# Reading a minibinder interface on a Microbacterium TetR regulator

A tyrosine on a loop stands out at this otherwise mostly helical site, among leucine, phenylalanine, alanines and many charged side chains. The target is a TetR family transcriptional regulator from Microbacterium, and the binder is a 63-residue minibinder. Every structure and binding outcome here is computed, not measured.

Target sequence: MSDTKNGRTDYGTGKEALIRAAIRAVATGGLRRLTYRSVAAEAGVAHGLVVHHFGSIQNLLHEALRFAATESLALSSFYPPVDTVDEFAEGLAELAEKDAAVQAFQYELVLESRRDPALVPEIEAYHAQYRAAIHRQLHHFGLRDEALTDLVWATLDGIVFQQTALGRTETSRASLERLRSLLRGLMSERAHS

Starting binder: MLNMFNMSYSERLKAEEEIFKEYIKETEKQLADSSDEEFRELYKLALASLKANLRDVREMQRS

The two are predicted to dock like this:
């Protein structure tokens, strides 16, 4: 039964609820909204629970960044690799729409890492994970160009960034289809060489 | 063109290998410590991807 005694749920415990609240607070109001009161209010809990579970707002931020990266990785369509280009990045625009708070939170912290070195390892790990997954996918398509891997990752990231900032999901779908078209062309060139 | 990062391909692969090893270890700890069902499922899925990435980066270093 319940062995979590934070007083909210047997599953959505106070610690996990605070992580989600921190992500939403930053996604809607930026890093200036990351305060004990703001996070506790968003989670519907007492102020003291942030300190109780995390010790500090900075620890909560780091845990939230780690969780956001973990969720993105778990929900990404890049693992296992898909067999056809038509399947590549399928559902990504819809996922980014549904998970926009997590994306906004991550983009806020990417820029903040320029001023806070303690965030850099999490940002680098996030990048490394997606680069590796894209490399594996392109390798599966017969495309072994390292610069192409970096280009495709930057393109996917840019599409999601613009969707997160501007909310234009149909533009993302069209851009992704254009990317698939370009990859099909590269695969055809590879086959003729 | 200038290489702004100063890290060779081989050095980047070694750095990535260490990142994936550390993140697997930490994510396994998070999974073991979590009782939240949704978080547990996310950790399991993330671990599968991390382990695949570790395998791949090791293979790339051996070729």
């Amino acid at each position: 039964m319940s062995d979590t005694k934070n007083g909210r749920t047997d599953y959505g415990t106070g610690k996990e609820a605070l992580i989600r609240a921190a992500i939403r607070a930053v996604a809607t109001g930026g890093l200036r909204r990351l305060t004990y009161r703001s996070v506790a209010a968003e989670a519907g809990v007492a102020h003291g629970l942030v300190v109780h579970h995390f010790g500090s707002i900075q620890n909560l931020l780091h845990e939230a960044l780690r969780f956001a990266a973990t969720e993105s990785l778990a929900l990404s369509s890049f693992y296992p690799p898909v067999d056809t280009v038509d399947e590549f990045a399928e559902g990504l625009a819809e996922l980014a729409e549904k998970d926009a708070a997590v994306q906004a939170f991550q983009y806020e912290l990417v820029l903040e890492s320029r001023r806070d070195p303690a965030l850099v390892p999490e940002i680098e790990a996030y990048h490394a994970q997606y680069r590796a997954a894209i490399h594996r996918q392109l390798h599966h398509f017969g495309l072994r160009d390292e610069a192409l891997t970096d280009l495709v990752w930057a393109t996917l990231d840019g599409i999601v960034f613009q969707q997160t900032a501007l909310g234009r999901t149909e533009t993302s779908r069209a851009s992704l289809e254009r990317l698939r078209s370009l990859l099909r062309g590269l695969m055809s060139e590879r086959a003729h060489s | 063109m200038l290489n702004m990062f100063n890290m060779s391909y081989s050095e980047r692969l070694k750095a990535e290998e260490e990142i994936f090893k550390e993140y697997i270890k930490e994510t396994e700890k998070q999974l073991a410590d979590s009782s939240d069902e949704e978080f547990r499922e996310l950790y399991k899925l993330a671990l599968a991807s991390l382990k695949a990435n570790l395998r791949d980066v090791r293979e790339m270093q051996r070729s």

Each mutant is compared with the baseline, the best design so far. Mutated residues always belong to the binder, and the partners they contact belong to the target.

## Phe39 to Glu, Ala52 to Gln

This mutant shows far poorer predicted binding, with no reliable docking. In the baseline, both positions lie on helix 3, where Phe39 rests against the target's Glu16, Ile19, Arg20 and Phe67, and Ala52 meets Tyr79. A carboxylate is plausibly a poor replacement for a ring between a glutamate and a phenylalanine, though Gln52 may contribute too.

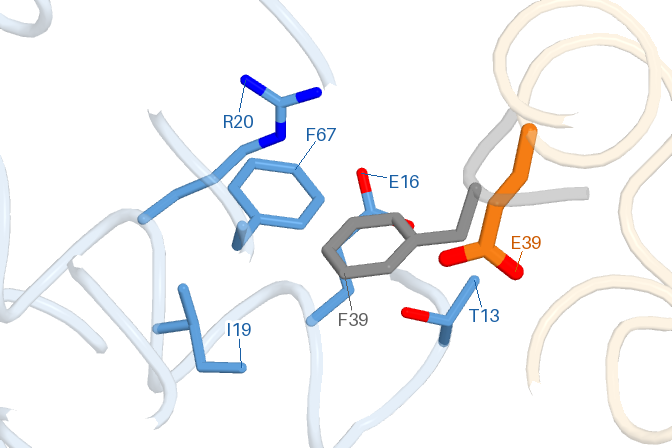
Phe39 to Glu near the target's Glu16, Ile19, Arg20 and Phe67, with the old side chain gray, the new one orange and target residues blue. Here and below, any dashes link polar atoms that lie close in one sampled model; a bond that most other predictions lack is treated as absent in the text.

## Phe20 to Tyr, Leu42 to Trp, Ala46 to Glu

Here, predicted binding is greatly diminished, and no convincing complex forms. Phe20, on helix 2, normally covers the target's Ala128, Gln129 and Ala132. Leu42 fits against Phe67, Glu71, Ala74 and Leu75, while Ala46 touches Leu73. Tryptophan may be too bulky, and glutamate puts a charge beside a leucine, but these effects cannot be separated.

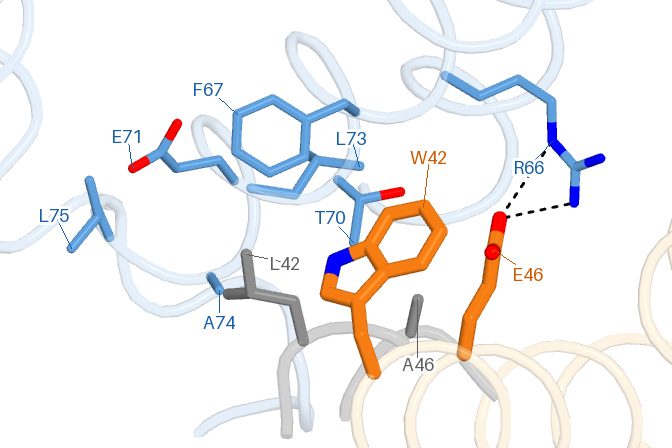
Leu42 to Trp and Ala46 to Glu beside the target's Phe67, Thr70, Leu73 and Ala74.

## Arg12 to Ala, Glu16 to Gln

This pair is expected to leave the binder far less able to bind, and its placement becomes uncertain. On helix 2, the binder's Arg12 sits near the like-charged Arg131, and its Glu16 only grazes Ala128 and Arg131. Removing a repulsion sounds helpful, so these contacts do not explain the loss.

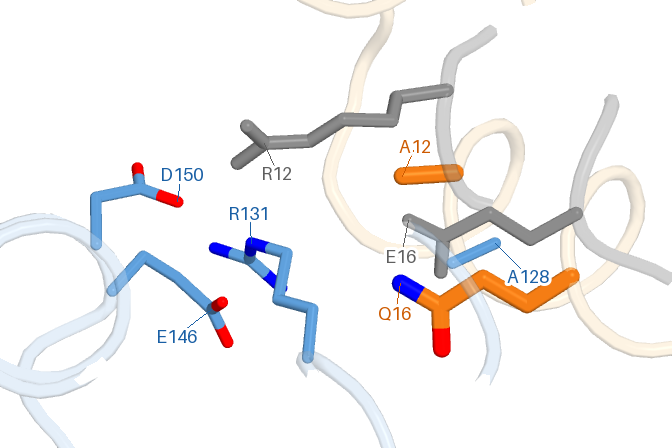
Arg12 to Ala and Glu16 to Gln near the target's Ala128, Arg131 and Glu146.

## Asn3 to Arg, Leu42 to Ile

Placed in the baseline, these mutations shift predicted binding favorably. Asn3, on helix 1, has no lasting partner, whereas Arg3 makes a salt bridge and a backbone hydrogen bond with the target's Glu124. The binder's Leu2 also settles against that glutamate. Ile42 keeps Phe67, Glu71 and Ala74 but trades Leu75 for Thr70. Charge pairing or the branched side chain's fit could be responsible, and both mutations carry forward.

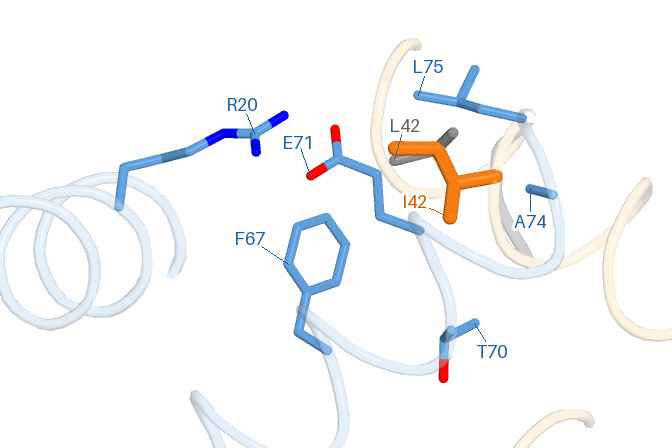
Leu42 to Ile among the target's Phe67, Thr70, Glu71, Ala74 and Leu75.

## Phe5 to Met, Asp36 to Ser, Leu50 to Ser

Here's what this trio does: it raises predicted affinity. Loop residue Asp36 lies against the target's Glu16, acid beside acid, and serine replaces that pairing with a hydrogen bond. Leu50 leans on Leu73 and Gln129, whereas Ser50 hydrogen-bonds to Gln129. Position 5 has no steady contact either way.

Nearby, the binder's Tyr23 moves from Arg66 and Ala125 onto Leu73, and its Ala52 backbone gains a hydrogen bond to Arg136. Better polar matching is a reasonable explanation. All three mutations join the baseline.

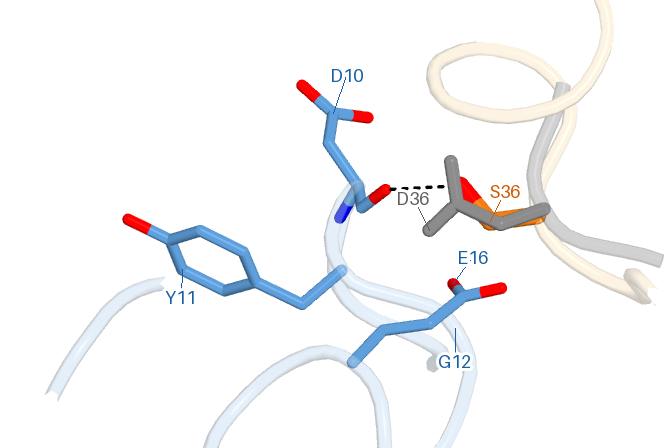
Asp36 to Ser near the target's Gly12 and Glu16.

## Phe20 to Lys, Phe39 to Pro, Asp56 to Asn

Following these mutations, the modelled complex is far less stable, and the binder docks differently. Lys20 swaps the ring's packing for a hydrogen bond to Gln129. Pro39 ends up on His135 and Glu146, away from Phe67, while Asn56 meets Arg66 in place of the aspartate's salt bridge to Arg136. Losing both rings and a charge pair, with a proline inside a helix, probably undermines the original arrangement.

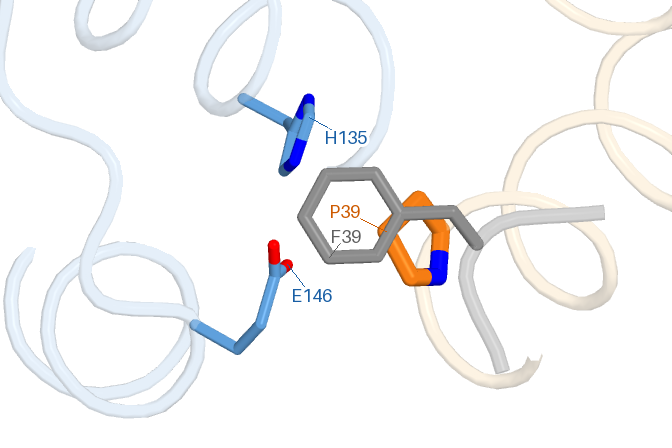
Phe39 to Pro by the target's His135 and Glu146, with the old binder superimposed on the new pose.

## Lys25 to Ala, Leu45 to Lys

This mutant shows essentially unchanged predicted binding. Position 25 has no persistent target contact before or after. Lys45 touches Ala74 just as leucine does, presumably through the hydrocarbon part of its side chain. Both positions look tolerant, and the baseline stays as it is.

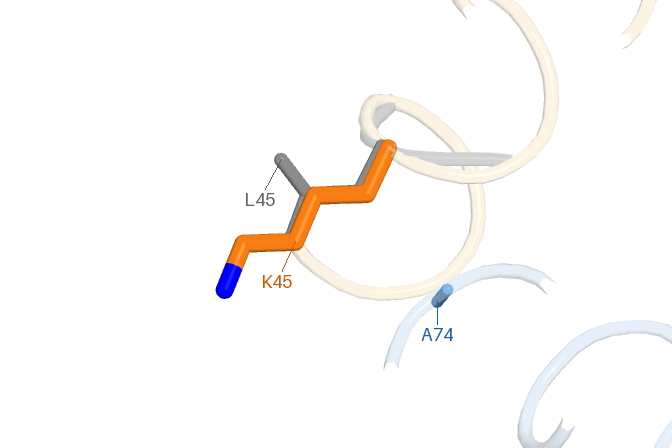
Leu45 to Lys next to the target's Ala74.

## Glu16 to Asp, Ile19 to Lys, Ile42 to Val

With this combination, predicted binding is diminished. The binder's Asp16 only brushes Ala128. Its Lys19 abandons the isoleucine's seat on Ala125 and Ala128 for Glu124, and the shorter Val42 no longer reaches Ala74. The binder's Arg12 also loses a salt bridge to Glu146 present in this baseline. Thinner coverage of the target's alanines may be part of the cost.

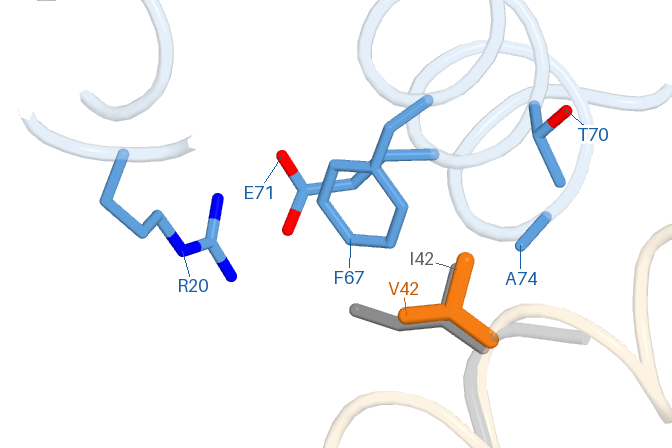
Ile42 to Val beside the target's Phe67, Thr70, Glu71 and Ala74.

## Phe20 to Tyr, Ala52 to Val

These mutations are expected to leave the binder less able to bind. Tyr20 gains a hydrogen bond to the Ala128 backbone but loses Ala132. Val52 still meets Tyr79, yet its backbone bond to Arg136 disappears, as does the bond from the binder's Asn53 to the Gln129 backbone. The extra bulk may nudge the helices out of place, which a new hydrogen bond need not repay.

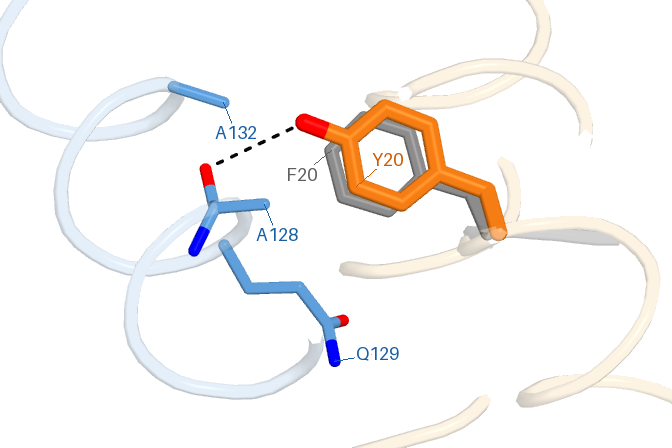
Phe20 to Tyr against the target's Ala128, Gln129 and Ala132.

## Arg12 to Glu, Ser49 to Asp, Met60 to Ile

In the baseline, this set shifts predicted binding very unfavorably, and the binder slips from its position. Glu12 has no steady partner, so the salt bridge to Glu146 goes along with the repulsion from Arg131. Asp49 leaves Tyr79, touching Leu73 and hydrogen-bonding to Ser77. Ile60 loses methionine's contact with His135. Both mutants that replace Arg12 fare badly, hinting that it is useful, though neither changes it alone.

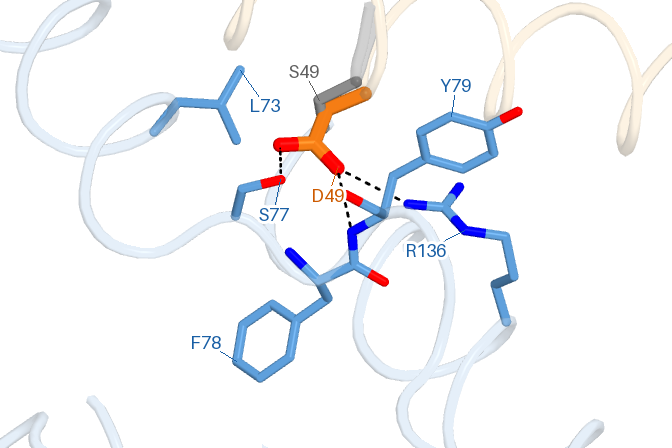
Ser49 to Asp near the target's Leu73, Ser77 and Tyr79.

## Ile42 to Asn, Asn53 to Leu

This pair lowers predicted affinity. Asn42 keeps Glu71 and Ala74 but lets go of Phe67 and Thr70. Leu53 lies against Gln129, Ala132 and Ala133, but cannot make asparagine's side-chain hydrogen bonds to Gln129 and Arg136. The likely lesson is that polarity is misplaced at both ends: added at a greasy patch and removed from a polar network.

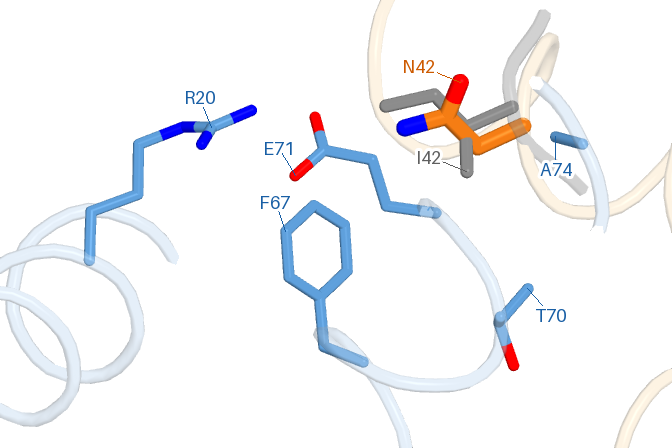
Ile42 to Asn beside the target's Phe67, Thr70, Glu71 and Ala74.

## Tyr9 to Lys, Ile42 to Leu, Ser50 to Leu

After these mutations, the complex is predicted to be much less stable. Lys9, on helix 2, turns a marginal contact with Glu146 into a salt bridge. However, Leu42 loses Thr70 and Ala74, and Leu50 touches Gln129 without serine's hydrogen bond. The binder's Tyr23 also leaves Thr70 and Leu73 for Glu122 and Ala125. Both leucines reverse earlier accepted mutations, which supports Ile42 and Ser50 without clearing Lys9.

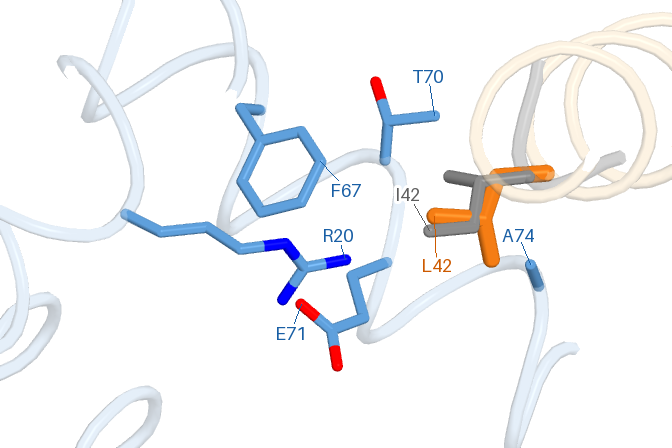
Ile42 to Leu near the target's Phe67, Thr70, Glu71 and Ala74.

## Ala46 to Phe, Ser49 to Leu

This mutant shows better predicted binding. Ala46 touches only Leu73, while phenylalanine spans Thr70, Leu73 and Gln129. Leu49 keeps serine's contact with Tyr79 and adds Leu73. The binder's Tyr23 gives up Thr70 and Leu73 and returns to Arg66. Larger nonpolar side chains seem to fill spare room around the target's Leu73, and both enter the baseline.

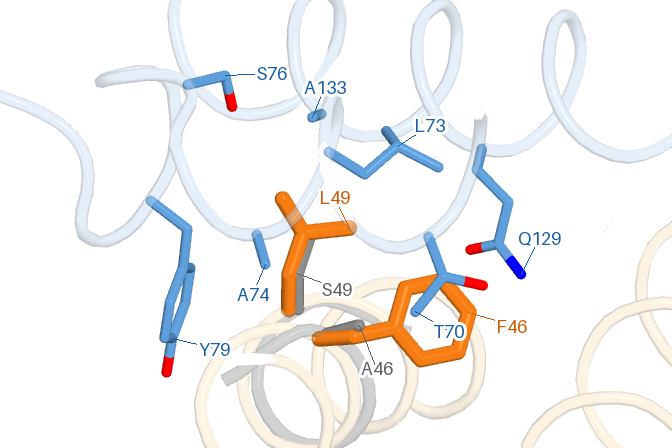
Ala46 to Phe and Ser49 to Leu around the target's Thr70, Leu73, Tyr79 and Gln129.

## Phe39 to Val, Phe46 to Tyr

Here, predicted binding is about the same. Val39 retains the target's Glu16 and Phe67 but loses Arg20. Tyr46 stays on Thr70 and Leu73 and now hydrogen-bonds to Gln129. Either both substitutions are tolerated or their effects cancel, and neither is kept.

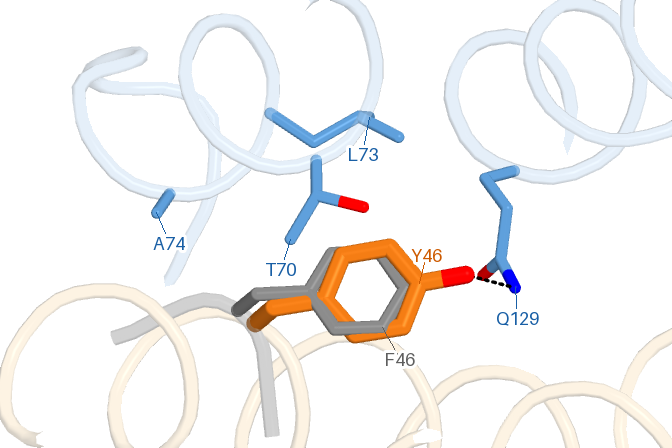
Phe46 to Tyr beside the target's Thr70, Leu73 and Gln129.

## Ser34 to Lys, Ser50 to Asn

These mutations are expected to leave the binder far less able to bind. Loop residue Ser34 hydrogen-bonds to the target's Glu16, whereas lysine finds no stable partner despite its complementary charge. Asn50 still bonds to Gln129, but the binder's Asn53 loses its bonds to that residue. The longer amide may disturb its neighbor, so polarity alone seems insufficient at position 50.

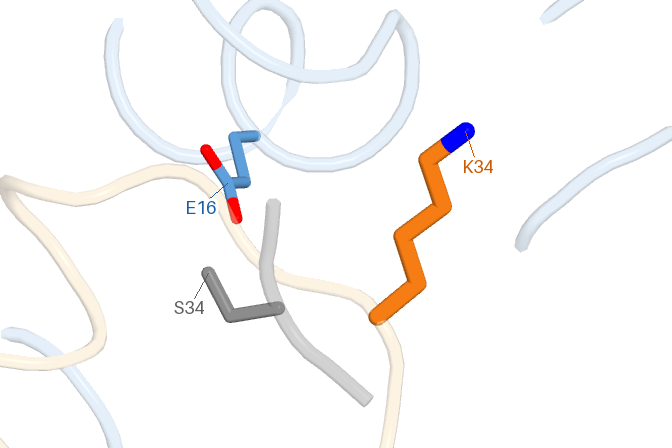
Ser34 to Lys near the target's Glu16.

## What this target wants from a binder

The best design is the Ala46 to Phe, Ser49 to Leu mutant, which also carries Arg3, Met5, Ser36, Ile42 and Ser50. It is predicted to bind far better than the start, with a confidently modelled interface.

Final binder: MLRMMNMSYSERLKAEEEIFKEYIKETEKQLADSSSEEFREIYKLFLALSKANLRDVREMQRS

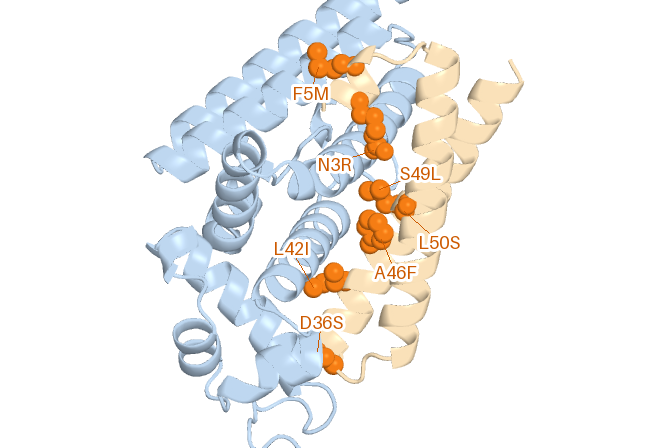
The final complex, with the target pale blue, the binder pale orange and side chains that differ from the start as orange spheres.

The predictions favor a largely nonpolar face on the binder's helix 3: Phe or perhaps Val at 39 against Phe67, Ile at 42 by Phe67 and Thr70, an aromatic ring at 46 over Leu73, and Leu at 49 between Leu73 and Tyr79. On helix 2, they favor keeping Ile19 and Phe20 over the target's alanines.

Around that core, they favor precise polar contacts: serines at 34 and 36 for the target's Glu16, Ser50 and Asn53 for Gln129, and Asn53 and Asp56 for Arg136. The binder's Arg12 looks worth keeping. The case for Arg3 is weaker, since its salt bridge is absent from the final model, while positions 25 and 45 appear forgiving.

The models argue against acids at binder positions 39, 46 and 49, lysine at 19 or 20, proline at 39, and anything larger than Ser50 or Ala52. Because every mutation comes with companions, treat these single-position preferences as inferences.